# Side-chain requirements for a minibinder to a hemerythrin-like domain

A largely helical site that mixes greasy side chains with charged ones poses a chemical problem: a binder must bury the nonpolar surface without leaving the neighbouring charges short of water or partners. The site examined here belonged to a hemerythrin-like domain-containing protein from unclassified Comamonadaceae, and the binder was an 83-residue miniprotein. All structures and effects on binding came from prediction, so they are plausible estimates rather than measurements.

Target sequence: MSFQWMDDYASGNAVLDTAKKSLFELSEKLEATDDWIALRHVILALYKEMKALFEIEEAWMREAKYAARDVHCQQHADFLERLADRSTDVGKGHMNKKAILKVMTEWAQNHVPGEDAALTRVVQPQS

Starting binder: SDDDTPESRKERIREAEKEFKKAIKKAENKPEAFIVVFDFLSAMEPIVDGNKEALKEFEKIAMKQYDPAVKAFKKAKKEAKQQ

Modelled complex:
């Protein structure tokens, strides 16, 4: 259970929260997938869904005129580039999977509760 | 039918490789090139009926085009910053 969604990760934006939950589920599916052909399909879905999530989040930041938008967008670009790098490494099965899982772990454990939580506090401030 | 013969399979492989070579040349950054590679491999799956050894060989072919493309992106980006 390396990718457990926590209730305090919720931003209150249903579209964003659903997309993030889907990425957590795909990351667990990646971890459980050993078949090389199936693994490639999961990786491609993971990349496409992460890219789509980031586009939604970046639009949200733009609409809100979020002060740290440029830094946040650079972090998104870094995740996508690293994910592409690890997905195209010349490797066999489990080695590539481990590197991809590391990228997703950093997103899920650092970026989601850190930078995304900071964004939520600015865009949807609660008393 | 003519859609599942050895000759039809060879032609579908050739067309998929042709489209891959065109698409990888048009890719302007690493994420675009990554998508082109994975789309190519996905297109090959039904053509080779999921044959894992064949798919591994096509992965090698794709990476021979991918790696130089990524190297070229890095060089072009570095040269642009120096100007």
């Amino acid at each position: 259970m390396s990718f457990q969604w926590m209730d305090d990760y919720a931003s209150g934006n249903a579209v964003l929260d659903t997309a993030k939950k889907s990425l957590f589920e795909l990351s667990e599916k990646l971890e459980a997938t050993d078949d090389w052909i199936a693994l490639r399909h999961v990786i491609l879905a993971l990349y496409k869904e992460m890219k789509a999530l980031f586009e939604i989040e970046e639009a949200w930041m733009r609409e809100a005129k979020y002060a740290a938008r440029d830094v946040h967008c650079q972090q998104h670009a870094d995740f996508l580039e690293r994910l592409a790098d690890r997905s195209t490494d010349v490797g066999k099965g489990h080695m590539n999977k481990k590197a991809i899982l590391k990228v997703m772990t950093e997103w899920a454990q650092n970026h989601v509760p850190g930078e995304d939580a900071a964004l939520t506090r600015v865009v949807q401030p609660q008393s | 039918s003519d859609d599942d013969t050895p000759e039809s399979r060879k032609e579908r492989i050739r067309e998929a490789e042709k489209e891959f070579k065109k698409a990888i040349k048009k890719a302007e950054n690493k994420p675009e090139a990554f998508i082109v590679v994975f789309d190519f491999l996905s297109a090959m799956e039904p053509i080779v009926d999921g044959n894992k050894e064949a798919l591994k060989e096509f992965e090698k072919i794709a990476m021979k085009q991918y790696d130089p493309a990524v190297k070229a992106f890095k060089k072009a980006k570095k040269e642009a910053k120096q100007q």

The binder faced the target mainly through its second and third helices. Each step mutated the current lead, initially the starting binder, and was compared with it.

## 1. F38Y

F38Y left predicted affinity about the same and was not kept. In the binder's second helix, Phe38 lay against target Arg40, Ile43, Leu44 and Ser87. Tyrosine preserved these contacts and added a hydrogen bond to the Ser87 backbone, which perhaps only repaid the cost of taking its hydroxyl out of water.

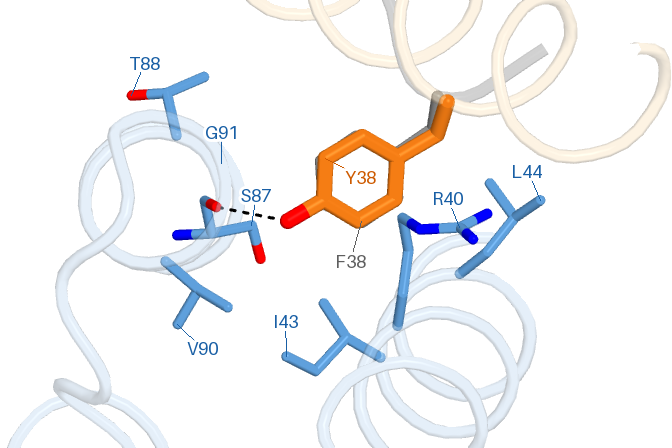
F38Y beside target Arg40, Ile43, Leu44 and Ser87, with the old side chain gray, the new one orange and target residues blue. Each close-up shows one of several predicted models, with close polar atoms joined by dashes; the text counts only contacts that most of the models share.

## 2. F38V

F38V was expected to give a weaker binder. The variant could not be placed on the target with confidence. Since tyrosine had been tolerated, the short, branched valine probably lacked the reach that let an aromatic ring cover target Ile43 and Leu44.

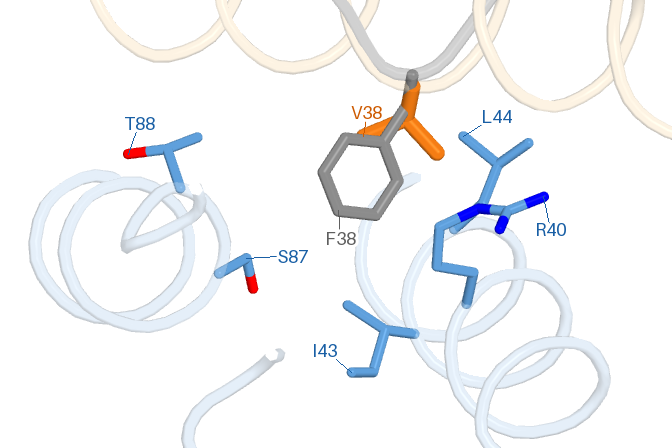
F38V near target Arg40, Ile43, Leu44 and Ser87.

## 3. L41A/E45K

With L41A/E45K, predicted affinity fell. In the lead's second helix, Leu41 rested on target Arg40, while Glu45 formed a salt bridge with that arginine and a hydrogen bond to target His41. The pair removed nonpolar surface and reversed a charge, leaving no reliable binding mode, and this step could not separate the two effects.

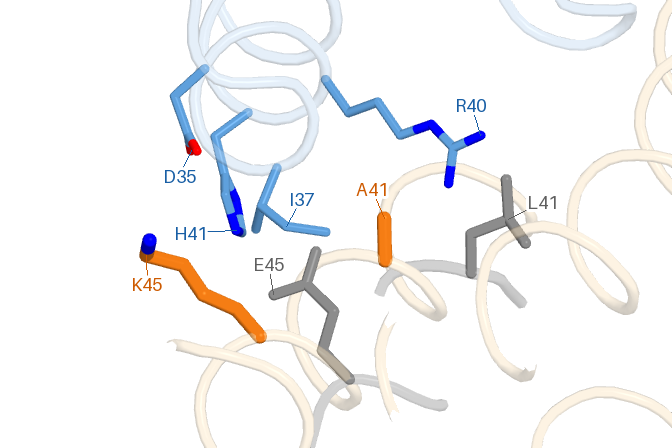
L41A/E45K near target Asp35, Ile37, Arg40 and His41.

## 4. F34R

F34R ranked worse. Binder Phe34, also in the second helix, had packed against target Ile43, Tyr47, Ala84 and Ser87. The variant's position was uncertain, but a charged guanidinium group would plausibly be costly to bury in this uncharged patch.

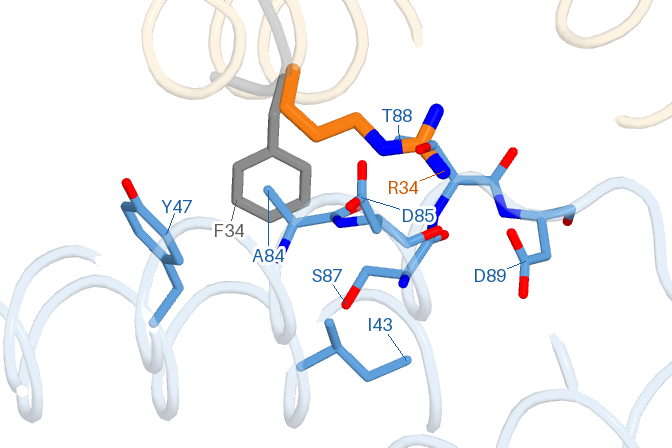
F34R, overlaid on the earlier design's pose, near target Ile43, Tyr47, Ala84 and Ser87.

## 5. L55Y

L55Y lowered predicted affinity. From the binder's third helix, Leu55 made hydrophobic contact with target Trp36 and Ile37. No dependable pose emerged with tyrosine, whose larger, rigid ring may have fitted poorly where leucine had sat.

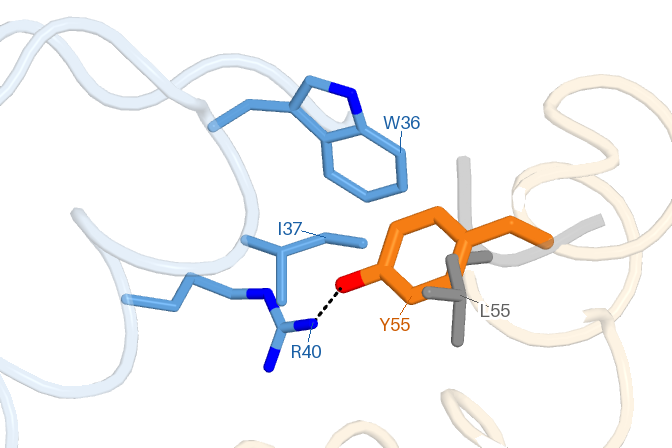
L55Y beside target Trp36, Ile37 and Arg40.

## 6. E45K

E45K alone was expected to make a weaker binder, and its placement was unresolved. Lysine could not reproduce the glutamate's salt bridge and would bring a positive charge close to target Arg40. This mutation could therefore have sufficed for the decline in step 3, leaving the effect of L41A unknown.

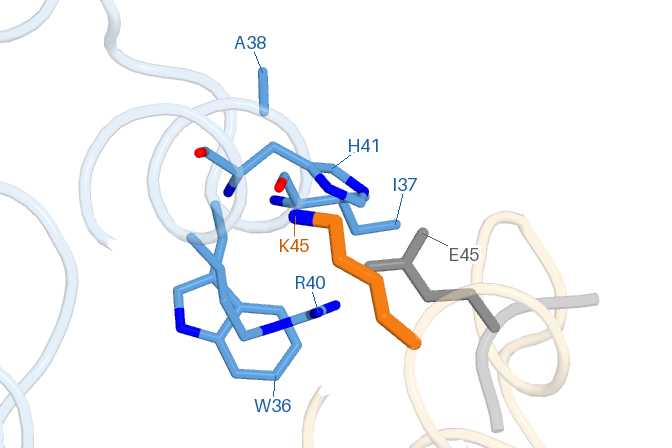
E45K, overlaid on the earlier design's pose, near target Ile37, Arg40 and His41.

## 7. F34Y/E45Q

The F34Y/E45Q variant ranked worse. Tyrosine added a hydroxyl to the ring facing target Ile43 and Ala84, and glutamine removed the charge that had paired with target Arg40. Either might have been responsible, and there was no trustworthy complex to inspect.

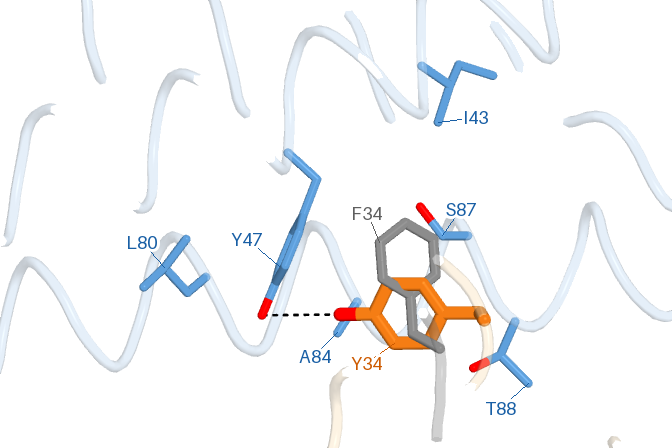
F34Y near target Ile43, Tyr47, Ala84 and Ser87.

## 8. P31L

Predicted affinity fell with P31L. Pro31, at the start of the binder's second helix, had rested on target Tyr47. Leucine might have crowded that ring or started the helix less well, although the uncertain pose left both ideas untested.

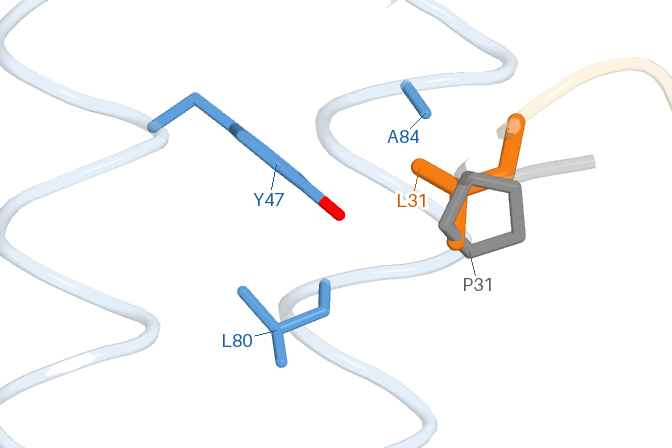
P31L beside target Tyr47, Leu80 and Ala84.

## 9. E45R

E45R ranked worse, again without a convincing binding mode. Like lysine, arginine replaced the acidic partner of target Arg40 with a like charge. Every variant so far lacking binder Glu45 had fared worse, suggesting that this part of the site preferred a carboxylate.

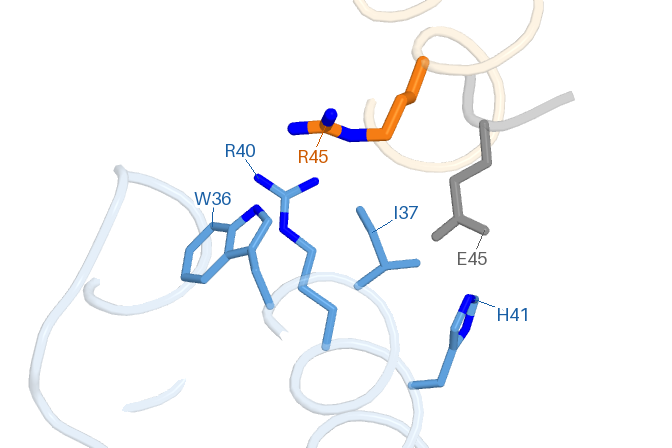
E45R near target Trp36, Ile37, Arg40 and His41.

## 10. M63Y

M63Y raised predicted affinity and became the current lead. Met63, in the binder's third helix, had only grazed target Thr88. Tyrosine lay against Thr88 and reached target Gly91 and Lys92, so its broad ring probably helped by covering surface that methionine had left unused.

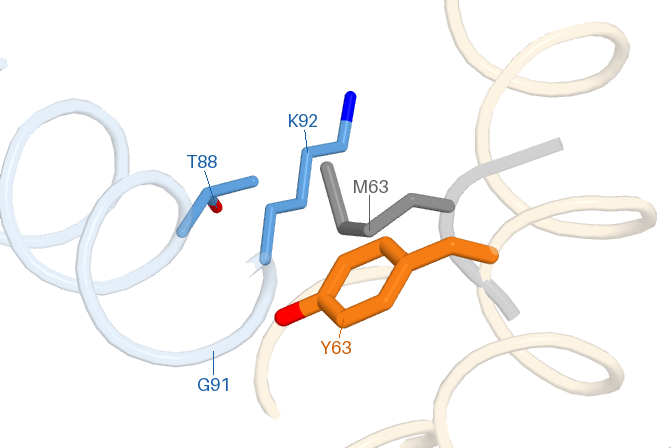
M63Y beside target Thr88, Gly91 and Lys92.

## 11. L55F

L55F was expected to give a much weaker binder. The leucine's packing on target Trp36 and Ile37 gave way to an unreliable pose. Phenylalanine lacks tyrosine's hydroxyl, yet both were unfavorable here, which pointed to the size or shape of the ring rather than polarity.

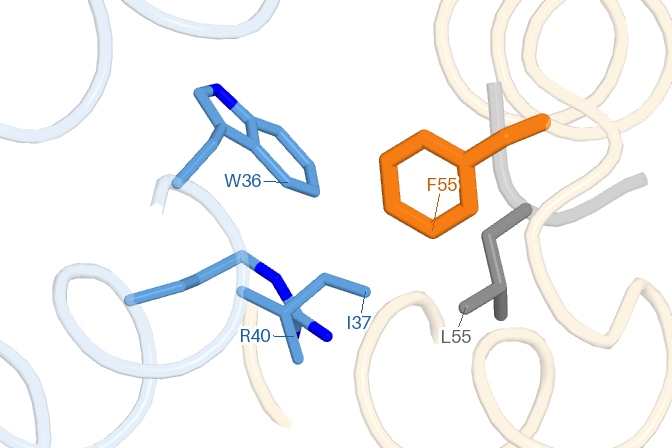
L55F beside target Trp36, Ile37 and Arg40.

## 12. P31N/A54V

P31N/A54V ranked better, and both mutations were carried forward. In the current lead, Pro31 touched target Tyr47 and Ala84. Asparagine gave up the Ala84 contact but stayed against Tyr47 and hydrogen-bonded to it, while binder Lys30 gained packing on target Glu81.

Position 54, in the binder's third helix, had no consistent target contact as either alanine or valine. The hydrogen bond was the more visible explanation, but valine could have acted through the binder's own fold, and neither mutation was tested alone.

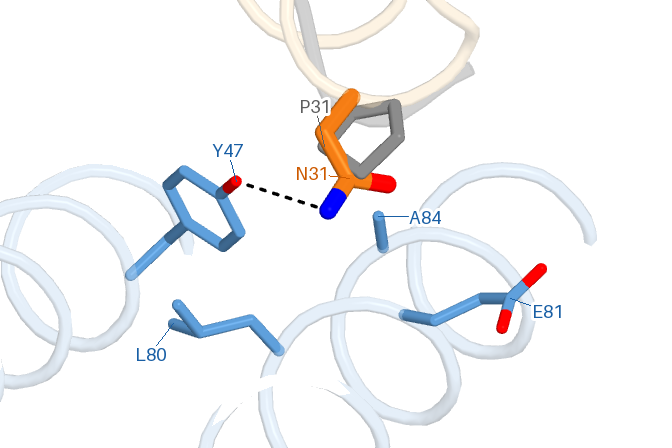
P31N beside target Tyr47, Leu80, Glu81 and Ala84.

## 13. N31M/F34V

Predicted affinity fell sharply with N31M/F34V. Methionine still touched target Tyr47 but lost the hydrogen bond. Where binder Phe34 had packed on target Tyr47, Ala84 and Ser87, valine merely brushed Ala84, Ser87 and Thr88.

Elsewhere, binder Lys30 shifted its packing from target Glu81 to Ala84, and binder Glu45 stopped packing on target Arg40. Losing both a polar contact and an aromatic ring plausibly loosened the interface, though their shares were unknown.

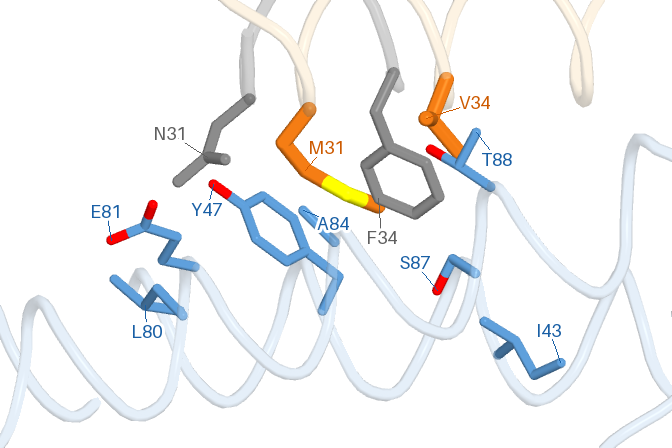
N31M/F34V near target Tyr47, Glu81, Ala84, Ser87 and Thr88.

## 14. S42I

S42I was expected to give a far stronger binder and became the current lead. Ser42, in the binder's second helix, had scarcely reached target Arg40, His41 and Leu44. Isoleucine packed against them all, apparently filling an underused space with nonpolar bulk.

The surrounding contacts also shifted. Binder Phe34 reached target Thr88, Phe38 reached target Met95, and Glu59 formed a salt bridge with target Arg40. Packing was lost between binder Glu45 and target Arg40, binder Leu55 and target Trp36, and binder Glu59 and target Gly91.

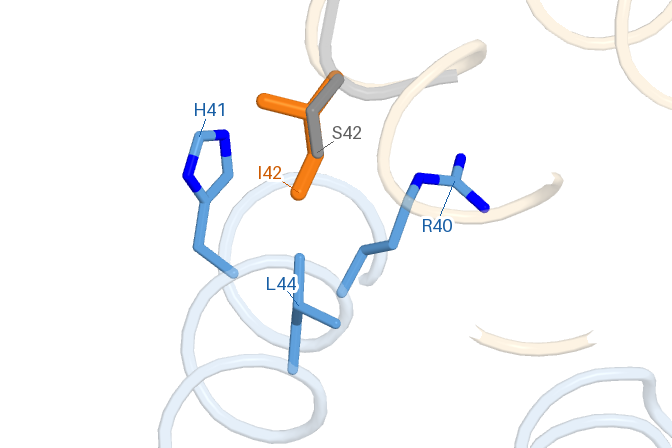
S42I beside target Arg40, His41 and Leu44.

## 15. F38Y/K56R

F38Y/K56R ranked about level with the current lead and was set aside. Binder Tyr38 again hydrogen-bonded to the backbone of target Ser87, but lacked phenylalanine's contact with target Met95. In the third helix, Arg56 lay on target Trp36 as lysine had.

Binder Leu55 regained target Trp36, binder Phe34 lost target Thr88, and binder Tyr63 exchanged target Val90 for Gly91 and Lys92. These gains and losses seemingly balanced.

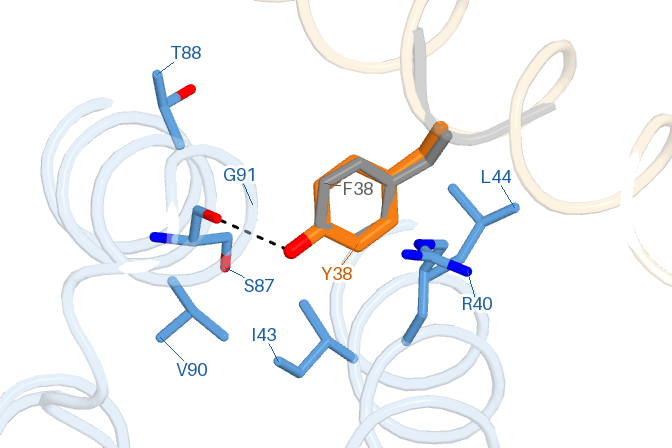
F38Y near target Arg40, Ile43, Leu44 and Ser87.

## 16. K56R

K56R alone made no appreciable difference to predicted affinity, so lysine was retained. Both side chains rested on target Trp36, and both offer a long aliphatic stem with a positive tip, which may explain why they were interchangeable beside the indole ring.

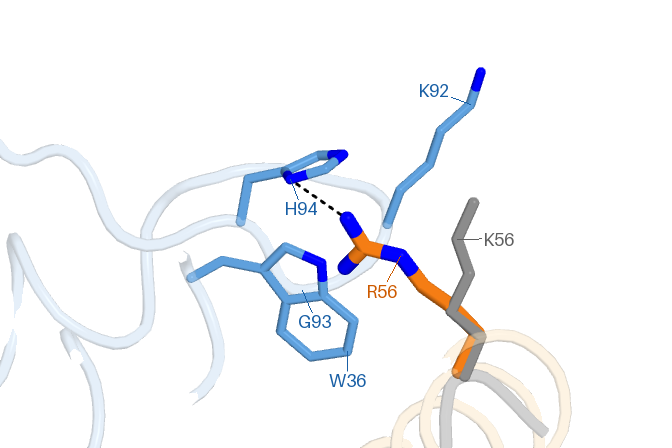
K56R near target Trp36, Lys92, Gly93 and His94.

## 17. I35F

I35F ranked far worse. Ile35, in the binder's second helix, packed on target Leu44 and Tyr47, and phenylalanine touched the same residues. The contacts thus did not explain the decline, although the larger ring may have strained the fit.

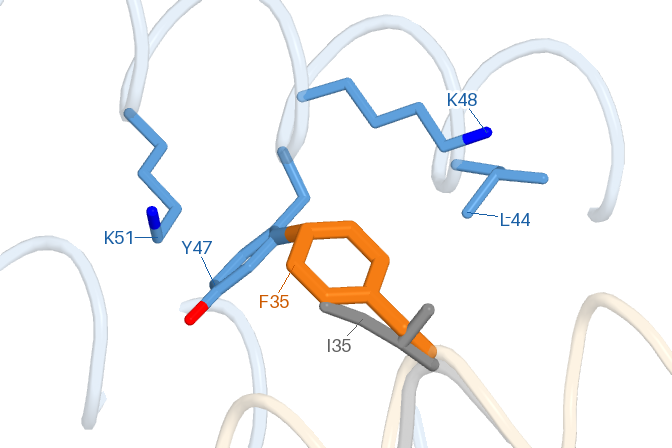
I35F beside target Leu44, Tyr47, Lys48 and Lys51.

## The resulting design

The best design was the lead from step 14, carrying P31N/S42I/A54V/M63Y. It ranked far better than the starting binder, and its interface was predicted with confidence.

Final binder: SDDDTPESRKERIREAEKEFKKAIKKAENKNEAFIVVFDFLIAMEPIVDGNKEVLKEFEKIAYKQYDPAVKAFKKAKKEAKQQ

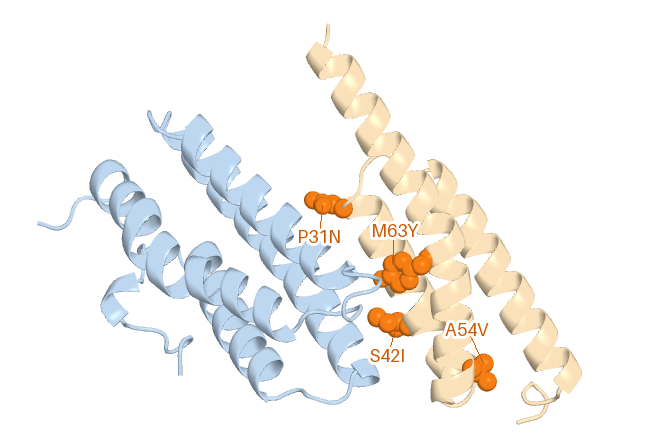
The final complex, with the target pale blue, the binder pale orange and side chains that differ from the start as orange spheres.

## What the predictions favored

The predictions favored a nonpolar centre on the binder's second helix: Phe34 against target Ile43, Tyr47 and Ala84, Ile35 against target Leu44 and Tyr47, an aromatic ring at 38 over target Ile43 and Leu44, and Ile42 against target Arg40, His41 and Leu44. On the third helix, they favored Leu55 beside target Ile37, Tyr63 near target Thr88, and either lysine or arginine at 56 on target Trp36.

Polar contacts bordered this centre. Glutamate was preferred at binder position 45, where it finally hydrogen-bonded to target His41 while binder Glu59 paired with target Arg40. Binder Asn31 hydrogen-bonded to target Tyr47, though its benefit was seen only together with Val54. Other modelled salt bridges, never tested by mutation, joined binder Lys30 to target Glu81 and Asp85, binder Asp39 to target Lys48, and binder Lys52 to target Asp35.

The changes to avoid in the binder were a positive charge at 34 or 45, valine at 38, leucine at 31, and aromatic rings at 35 or 55. Added bulk was favored where a side chain had hardly reached the target, as at 42 and 63, whereas residues that already packed well were generally best left at their original size.